The surface covered by this nanobody lay on holo-[acyl-carrier-protein] synthase from Geotalea daltonii. It consisted of neighbouring strands, an adjoining helix and nearby loops, with hydrophobic side chains bordered by charged ones. All structures and binding outcomes here were computed predictions, not measurements.

Target sequence: MIYGTGVDIVDISRFQRFVSENNTSLLQRVFTPRELEYCSGKKHSAQHFALRFAAKEAFLKALGTGLRGGVSWQHMEIVNDRLGKPEMLLTGKAGELFAEAGLQKIFLSLSHDGNMAVAMLVLEK

Starting nanobody sequence: QLQLVESGGGLVQAGGSMRLSCAASRNVIFRFLGWHRQAPGKQRELVAKIVDDDIYYADSVKGRFTISRDNTKNTVYLQMNSLKVEDTAVYYCAAYPSKENTWYWGQGTQVTVSS

Here is the predicted structure of the unmutated complex.
Amino acid sequence: MIYGTGVDIVDISRFQRFVSENNTSLLQRVFTPRELEYCSGKKHSAQHFALRFAAKEAFLKALGTGLRGGVSWQHMEIVNDRLGKPEMLLTGKAGELFAEAGLQKIFLSLSHDGNMAVAMLVLEK
Amino acid sequence: QLQLVESGGGLVQAGGSMRLSCAASRNVIFRFLGWHRQAPGKQRELVAKIVDDDIYYADSVKGRFTISRDNTKNTVYLQMNSLKVEDTAVYYCAAYPSKENTWYWGQGTQVTVSS
Repeated sequence: MIYGTGVDIVDISRFQRFVSENNTSLLQRVFTPRELEYCSGKKHSAQHFALRFAAKEAFLKALGTGLRGGVSWQHMEIVNDRLGKPEMLLTGKAGELFAEAGLQKIFLSLSHDGNMAVAMLVLEK
Repeated sequence: QLQLVESGGGLVQAGGSMRLSCAASRNVIFRFLGWHRQAPGKQRELVAKIVDDDIYYADSVKGRFTISRDNTKNTVYLQMNSLKVEDTAVYYCAAYPSKENTWYWGQGTQVTVSS
């Protein structure tokens, strides 16, 4: 049973500025240490950051709560499997809300073209 | 279906030690294994996690708690040393198997630290 869906589109140049201006405070607020290490090691780091930001926004839209009630960016972490497929891991308040809603499954798809990153996410009960 | 069975909770005096166990009912590869806790009136918070082979701890437990796993028993452990009254909470095991897109949570085990 589908509980909710979310999609978000992000302009990659937004993150190009954060990376080029060394705005580590903002990046550290939005991304986990593991995500920071992964994305910063990539040639196209801004694109990888933008895709993860879009994924987190898509999750919040699918859940319908936003960052209210103690939900933090740090509660969401995108990781890749050995084939490069992205998955979203939940901790903290985001994990709590997910469990309380009786949700079990998260399906995530990421794509980019030109200067745009998009994430689509489905929550299933 | 995956079932998580938590054990090892109970009453302990401050300064003491306790070990929690969480056994999984199937032999699968886990992307995430971890422990959360929820004290009365507070949000559920991460205590410790293993993501693939990387281990992370909340600052409040670093140096006192150790997460480990035994893949032959499909079990994750939380060794809690130098316990404080503020560690009193319900502790929840959480697991996310690879390739299943599914989260599993245990029912929780109460840990009570008395002064």

Residues are numbered sequentially along each chain, not by an antibody scheme. Every substitution was made in the binder, and each trial was compared with the current lead, initially the starting design.

In trial 1, Lys49Arg was predicted to impair binding severely. Lys49, in the binder's CDR2, had formed a salt bridge with target Glu77, whereas the variant could not be placed reliably on the target. Arginine kept the positive charge, so charge alone was apparently insufficient, and its broader guanidinium group may have fitted poorly.

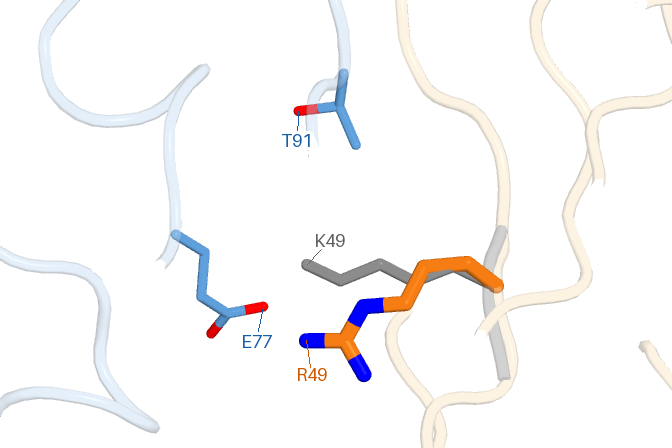
Lys49Arg is overlaid on the earlier pose, with the old side chain gray, the new one orange, and target Glu77 and Thr91 blue. These views use one predicted model apiece and draw its polar contacts as dashes; the discussion ignores those that don't recur across predictions.

With Tyr96Asn, in trial 2, binding was expected to be compromised. The CDR3 tyrosine had rested against target Leu89, and no dependable complex emerged without it. A short polar amide was presumably a poor replacement for a ring lying on a hydrophobic side chain.

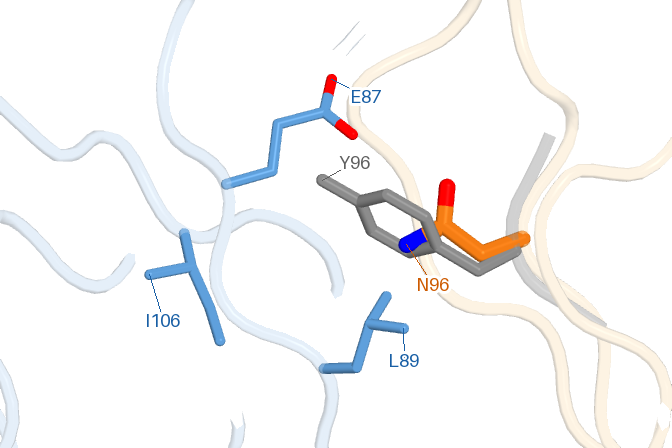
Tyr96Asn is shown with target Glu87, Leu89 and Ile106.

Trial 3 combined Arg31Lys and Glu100Tyr, and the predicted verdict was strongly destabilizing for binding. Arg31 in CDR1 had touched target Val79 and Asp81, hydrogen-bonded to the backbone of target Asn80 and paired with target Glu87. The backbone of CDR3 Glu100 had bonded to target Lys105. Lysine offers fewer hydrogen-bonding directions than arginine, but the variant's placement was uncertain and neither substitution could be blamed alone.

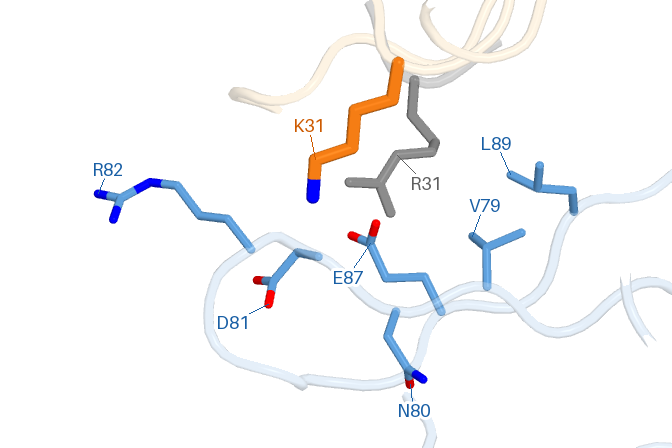
Arg31Lys is overlaid on the earlier pose beside target Val79, Asn80, Asp81 and Glu87.

For the Lys49Asn variant of trial 4, predicted binding was far worse, with no convincing arrangement of the two proteins. Asparagine lacked the charge and reach that had served the salt bridge to target Glu77. Together with the arginine result, this suggested that lysine's particular length and shape mattered.

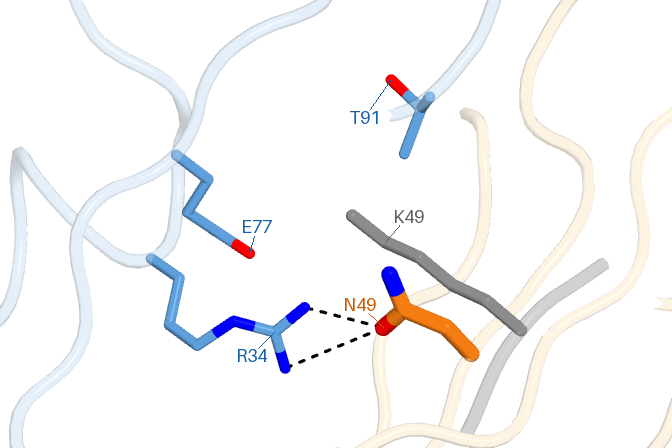
Lys49Asn is shown with target Arg34, Glu77 and Thr91.

Trial 5 examined Ile29Val with Tyr56Asp. Predicted binding was enhanced, and the pair entered the current lead. In CDR2, Tyr56 had only grazed target Arg34, while aspartate formed a salt bridge with it. Binder Lys49 also came near that arginine, a potentially repulsive pairing. Position 29 in CDR1 made no lasting contact before or after, so the new bridge was a plausible explanation, though it was not tested alone.

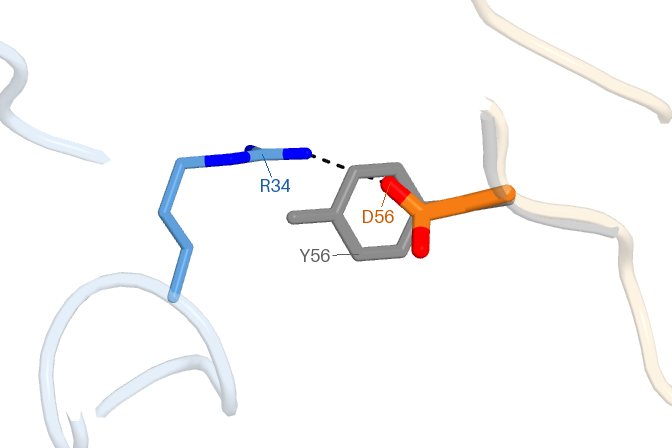
Tyr56Asp is shown beside target Arg34.

In trial 6, Asp56Thr, Tyr96Phe and Lys99Ala together were predicted to improve binding, and all were carried forward. Threonine gave up the bridge to target Arg34, phenylalanine kept the ring's packing against target Glu87 and Leu89, and CDR3 position 99 had no persistent partner in either form. These contacts did not explain the gain, but they showed that the bridge was dispensable in this combination.

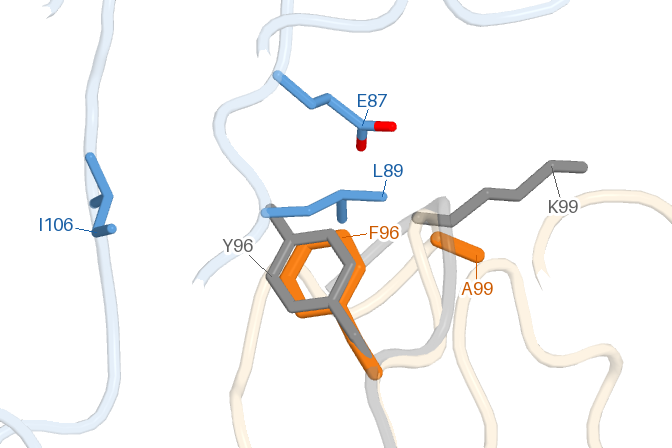
Tyr96Phe and Lys99Ala are shown with target Glu87, Leu89 and Ile106.

With the reversal Phe96Tyr, in trial 7, binding was expected to improve, and this variant became the current lead. The ring still lay against target Glu87 and Leu89, and its restored hydroxyl could now hydrogen-bond to that glutamate, a likely source of the benefit. The backbone of binder Asn101 also gained a bond to target Lys105. Phenylalanine had therefore probably been a passenger in the previous improvement.

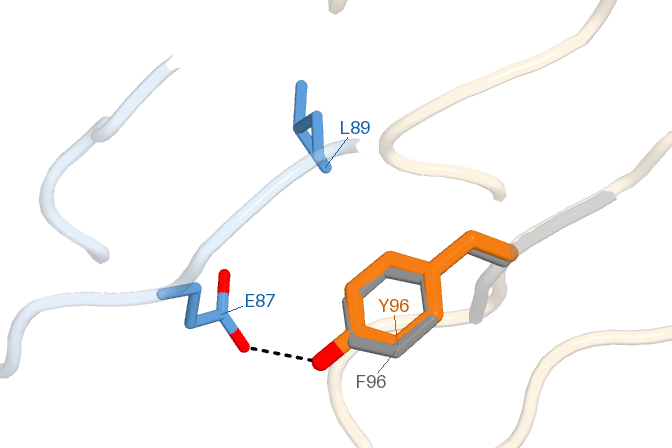
Phe96Tyr is shown with target Glu87 and Leu89.

Trial 8 introduced Arg31Ala, Phe32Leu and Asn101Gln, a set computed to be strongly destabilizing for binding. Alanine removed the side chain that had reached target Asn80 and Glu87. Leucine replaced a CDR1 ring lying on target Leu89 and Thr91, and glutamine lengthened a CDR3 side chain bonded to the backbone of target Ile106. No trustworthy complex resulted, and the individual effects could not be separated.

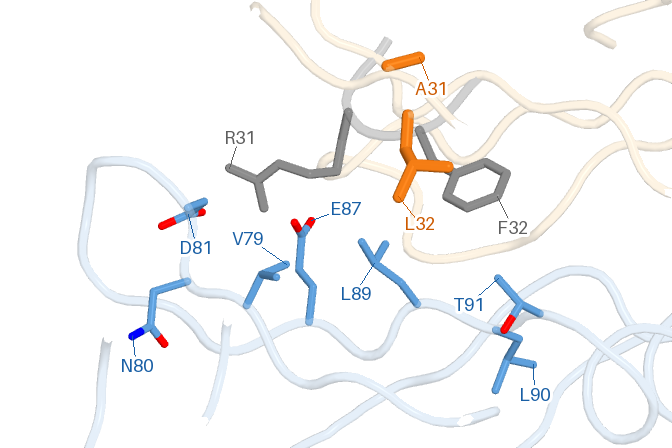
Arg31Ala and Phe32Leu are overlaid on the earlier pose near target Asn80, Glu87, Leu89 and Thr91.

For the Ser98Arg, Glu100Leu and Thr102Phe variant of trial 9, modelled binding was far worse. In CDR3, Ser98 had brushed target Glu87, the Glu100 backbone had bonded to target Lys105, and Thr102 had bonded to that lysine while touching target Gln104. The variant had no well-defined position. Added bulk or loss of the threonine hydroxyl may have outweighed any attraction between the new arginine and target Glu87.

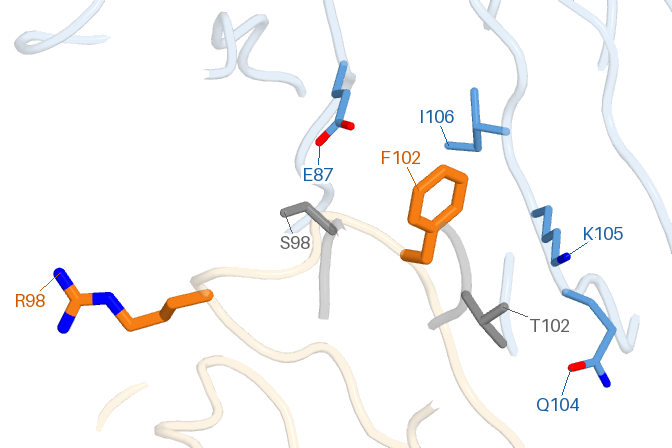
Thr102Phe and Ser98Arg are shown with target Glu87, Gln104 and Lys105.

Trial 10 examined Tyr96Pro, Glu100Asp and Asn101Pro. Predicted binding was greatly diminished, and the binder's placement became uncertain. The original residues had engaged target Glu87, Leu89, Lys105 and Ile106, partly through the binder's backbone. Proline lacks an amide hydrogen and restricts backbone geometry, so CDR3 may have been distorted as well as stripped of useful side chains.

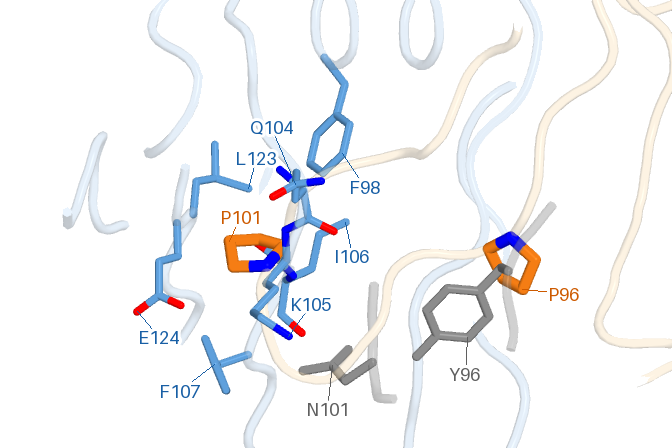
Asn101Pro and Tyr96Pro are overlaid on the earlier pose near target Lys105, Ile106 and Phe107.

In trial 11, Trp103Val was predicted to weaken binding drastically. This CDR3 tryptophan had nestled against target Leu89, Leu90 and Phe98, while its backbone bonded to that of target Gln104. The variant could not be positioned with confidence. Valine, although hydrophobic, was likely too small to cover the patch.

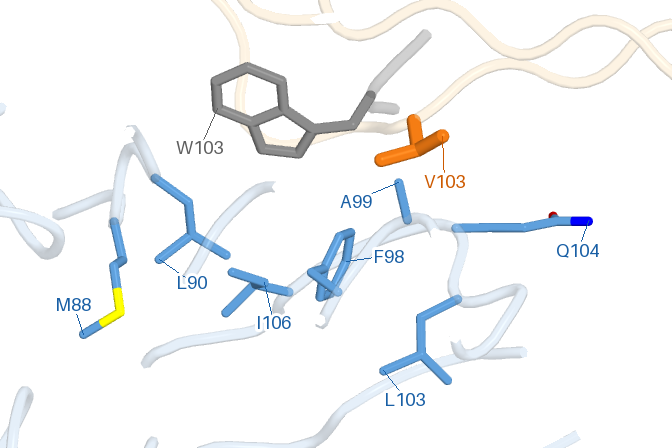
Trp103Val is shown with target Leu90, Phe98 and Gln104.

With Trp103Phe, in trial 12, binding was expected to be severely compromised. Keeping an aromatic ring for target Leu89, Leu90 and Phe98 did not preserve a credible complex. The patch seemed to require the size and shape of the full indole.

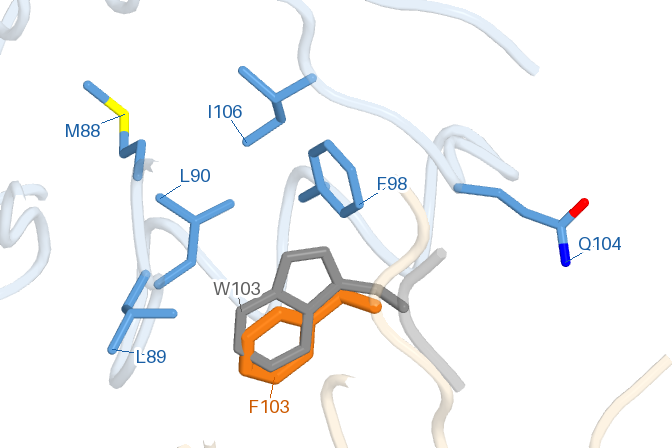
Trp103Phe is overlaid on the earlier pose beside target Leu89, Leu90 and Phe98.

The change in trial 13 was Tyr96Asp, and the computed verdict was a large loss of binding. Tyrosine had supplied packing against target Leu89 and a hydrogen bond to target Glu87. New contacts could not be reliably assigned, but aspartate removed the ring, as asparagine had, and may also have repelled the glutamate.

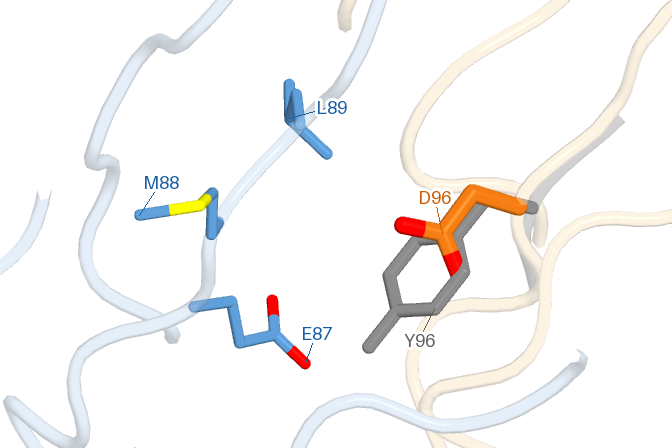
Tyr96Asp is overlaid on the earlier pose near target Glu87, Met88 and Leu89.

For the Arg31Lys and Tyr96Asn variant of trial 14, the interface was predicted to bind far worse, and its geometry was unresolved. Both original residues had contacted target Glu87 and Leu89. Each substitution had appeared in an earlier setback, and the intervening gains did not make the pair tolerable.

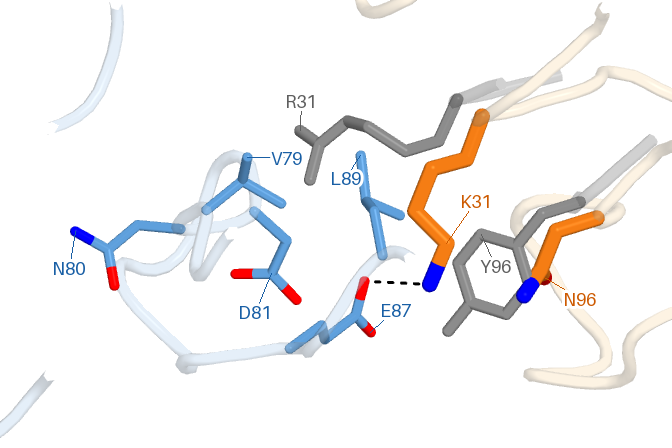
Arg31Lys and Tyr96Asn are shown with target Val79, Asn80, Glu87 and Leu89.

Trial 15 examined Pro97Ser. Predicted binding was enhanced, and serine joined the current lead. Neither residue at this CDR3 position steadily touched the target. However, binder Ser98 gained a hydrogen bond to target Glu87 and binder Trp103 gained packing against target Gln104, while binder Arg31 lost contact with target Leu89. Releasing proline's constraint may have let its neighbours settle more favourably.

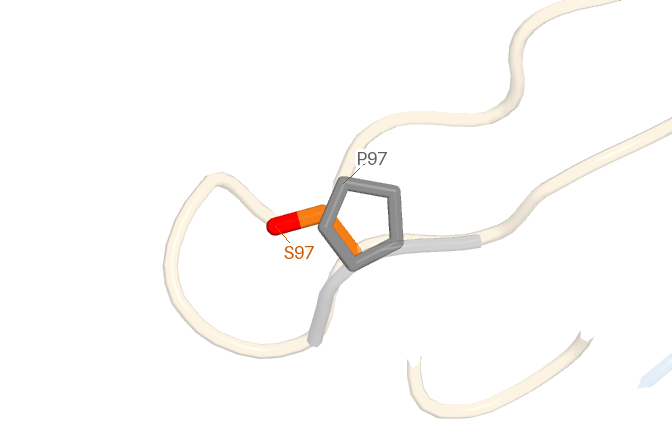
Pro97Ser is shown with no target residue close enough to be drawn.

In trial 16, Phe32Leu with Ser98Asp was predicted to impair binding greatly. Leucine still met target Leu89 but lost the ring's contact with target Thr91. Aspartate replaced the hydrogen bond to target Glu87 with a nearby negative charge. Reduced packing and repulsion were both plausible causes.

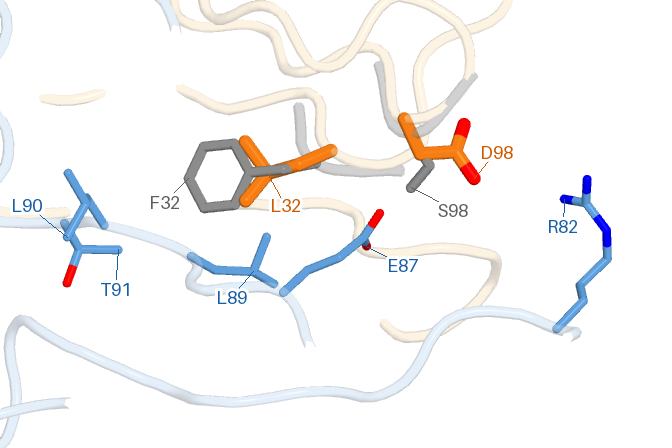
Phe32Leu and Ser98Asp are shown with target Glu87, Leu89 and Thr91.

With Tyr104Asn, in trial 17, binding was expected to be essentially untouched, and the current lead was kept. Both side chains at this CDR3 position only skimmed target Gln104, so there was apparently little to lose or gain.

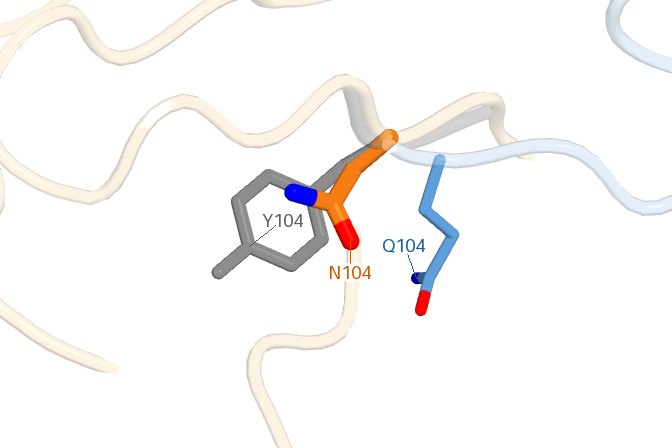
Binder Tyr104Asn is shown beside target Gln104.

Trial 18 paired Tyr96His with Asn101Gln, and the prediction was strongly unfavourable for binding. Histidine retained contact with target Leu89 but no longer engaged target Glu87. Glutamine lay against target Phe107 instead of bonding to target Lys105 and Ile106, and binder Trp103 lost its packing against target Gln104. The new contact apparently could not compensate for these losses.

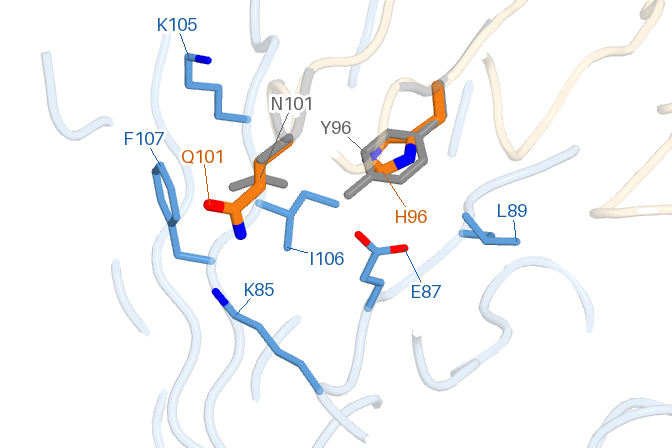
Asn101Gln and Tyr96His are shown with target Glu87, Leu89, Lys105, Ile106 and Phe107.

For the Arg31Glu and Trp103Ile variant of trial 19, computed binding was far worse, with no reliable placement. Glutamate reversed the charge that had paired with target Glu87, and isoleucine removed the indole from target Leu89, Leu90 and Phe98. Either might have sufficed to cause the loss.

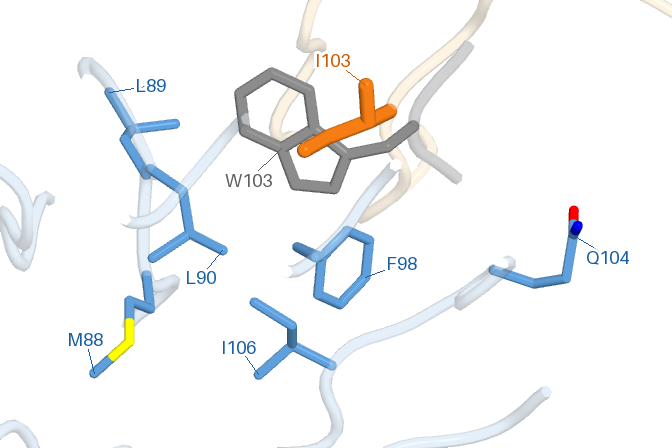
Trp103Ile is shown with target Leu89, Leu90, Phe98 and Gln104.

The best design overall came from trial 15. It carried Ile29Val, Tyr56Thr, Pro97Ser and Lys99Ala, had a confidently modelled interface, and was predicted to bind far better than the start.

Final sequence: QLQLVESGGGLVQAGGSMRLSCAASRNVVFRFLGWHRQAPGKQRELVAKIVDDDITYADSVKGRFTISRDNTKNTVYLQMNSLKVEDTAVYYCAAYSSAENTWYWGQGTQVTVSS

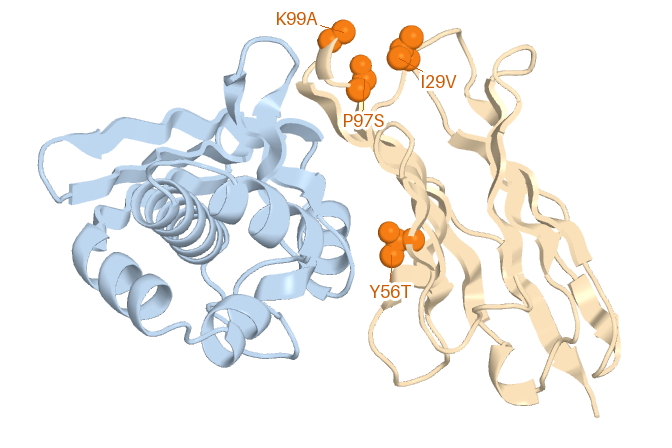
The whole final complex is shown with the target pale blue, the binder pale orange and the side chains that differ from the start as orange spheres.

The predictions favoured aromatic cover for the target's hydrophobic patch, with polar partners around it. The clearest preferences in the binder were tryptophan at 103, over target Leu89, Leu90 and Phe98, and tyrosine at 96, whose ring met target Leu89 and whose hydroxyl suited target Glu87. Serine was preferred to proline at 97. Lysine was preferred at 49 in the starting design, although its bridge to target Glu77 was absent from the final model.

Evidence from combined substitutions favoured keeping binder Arg31 and Ser98 facing target Glu87, binder Phe32 on target Leu89 and Thr91, and binder residues 100 to 102 hydrogen-bonded along the strand bearing target Lys105 and Ile106. Untested contacts also contributed to the modelled interface: binder Val51 and Asp54 met target Arg34, while framework residues including His36, Arg44, Leu46 and Trp105 covered the target from Thr91 to Ala99. The predictions argued against shrinking the interface aromatics, placing acids near target Glu87, and assuming that a chemically conservative substitution would be harmless.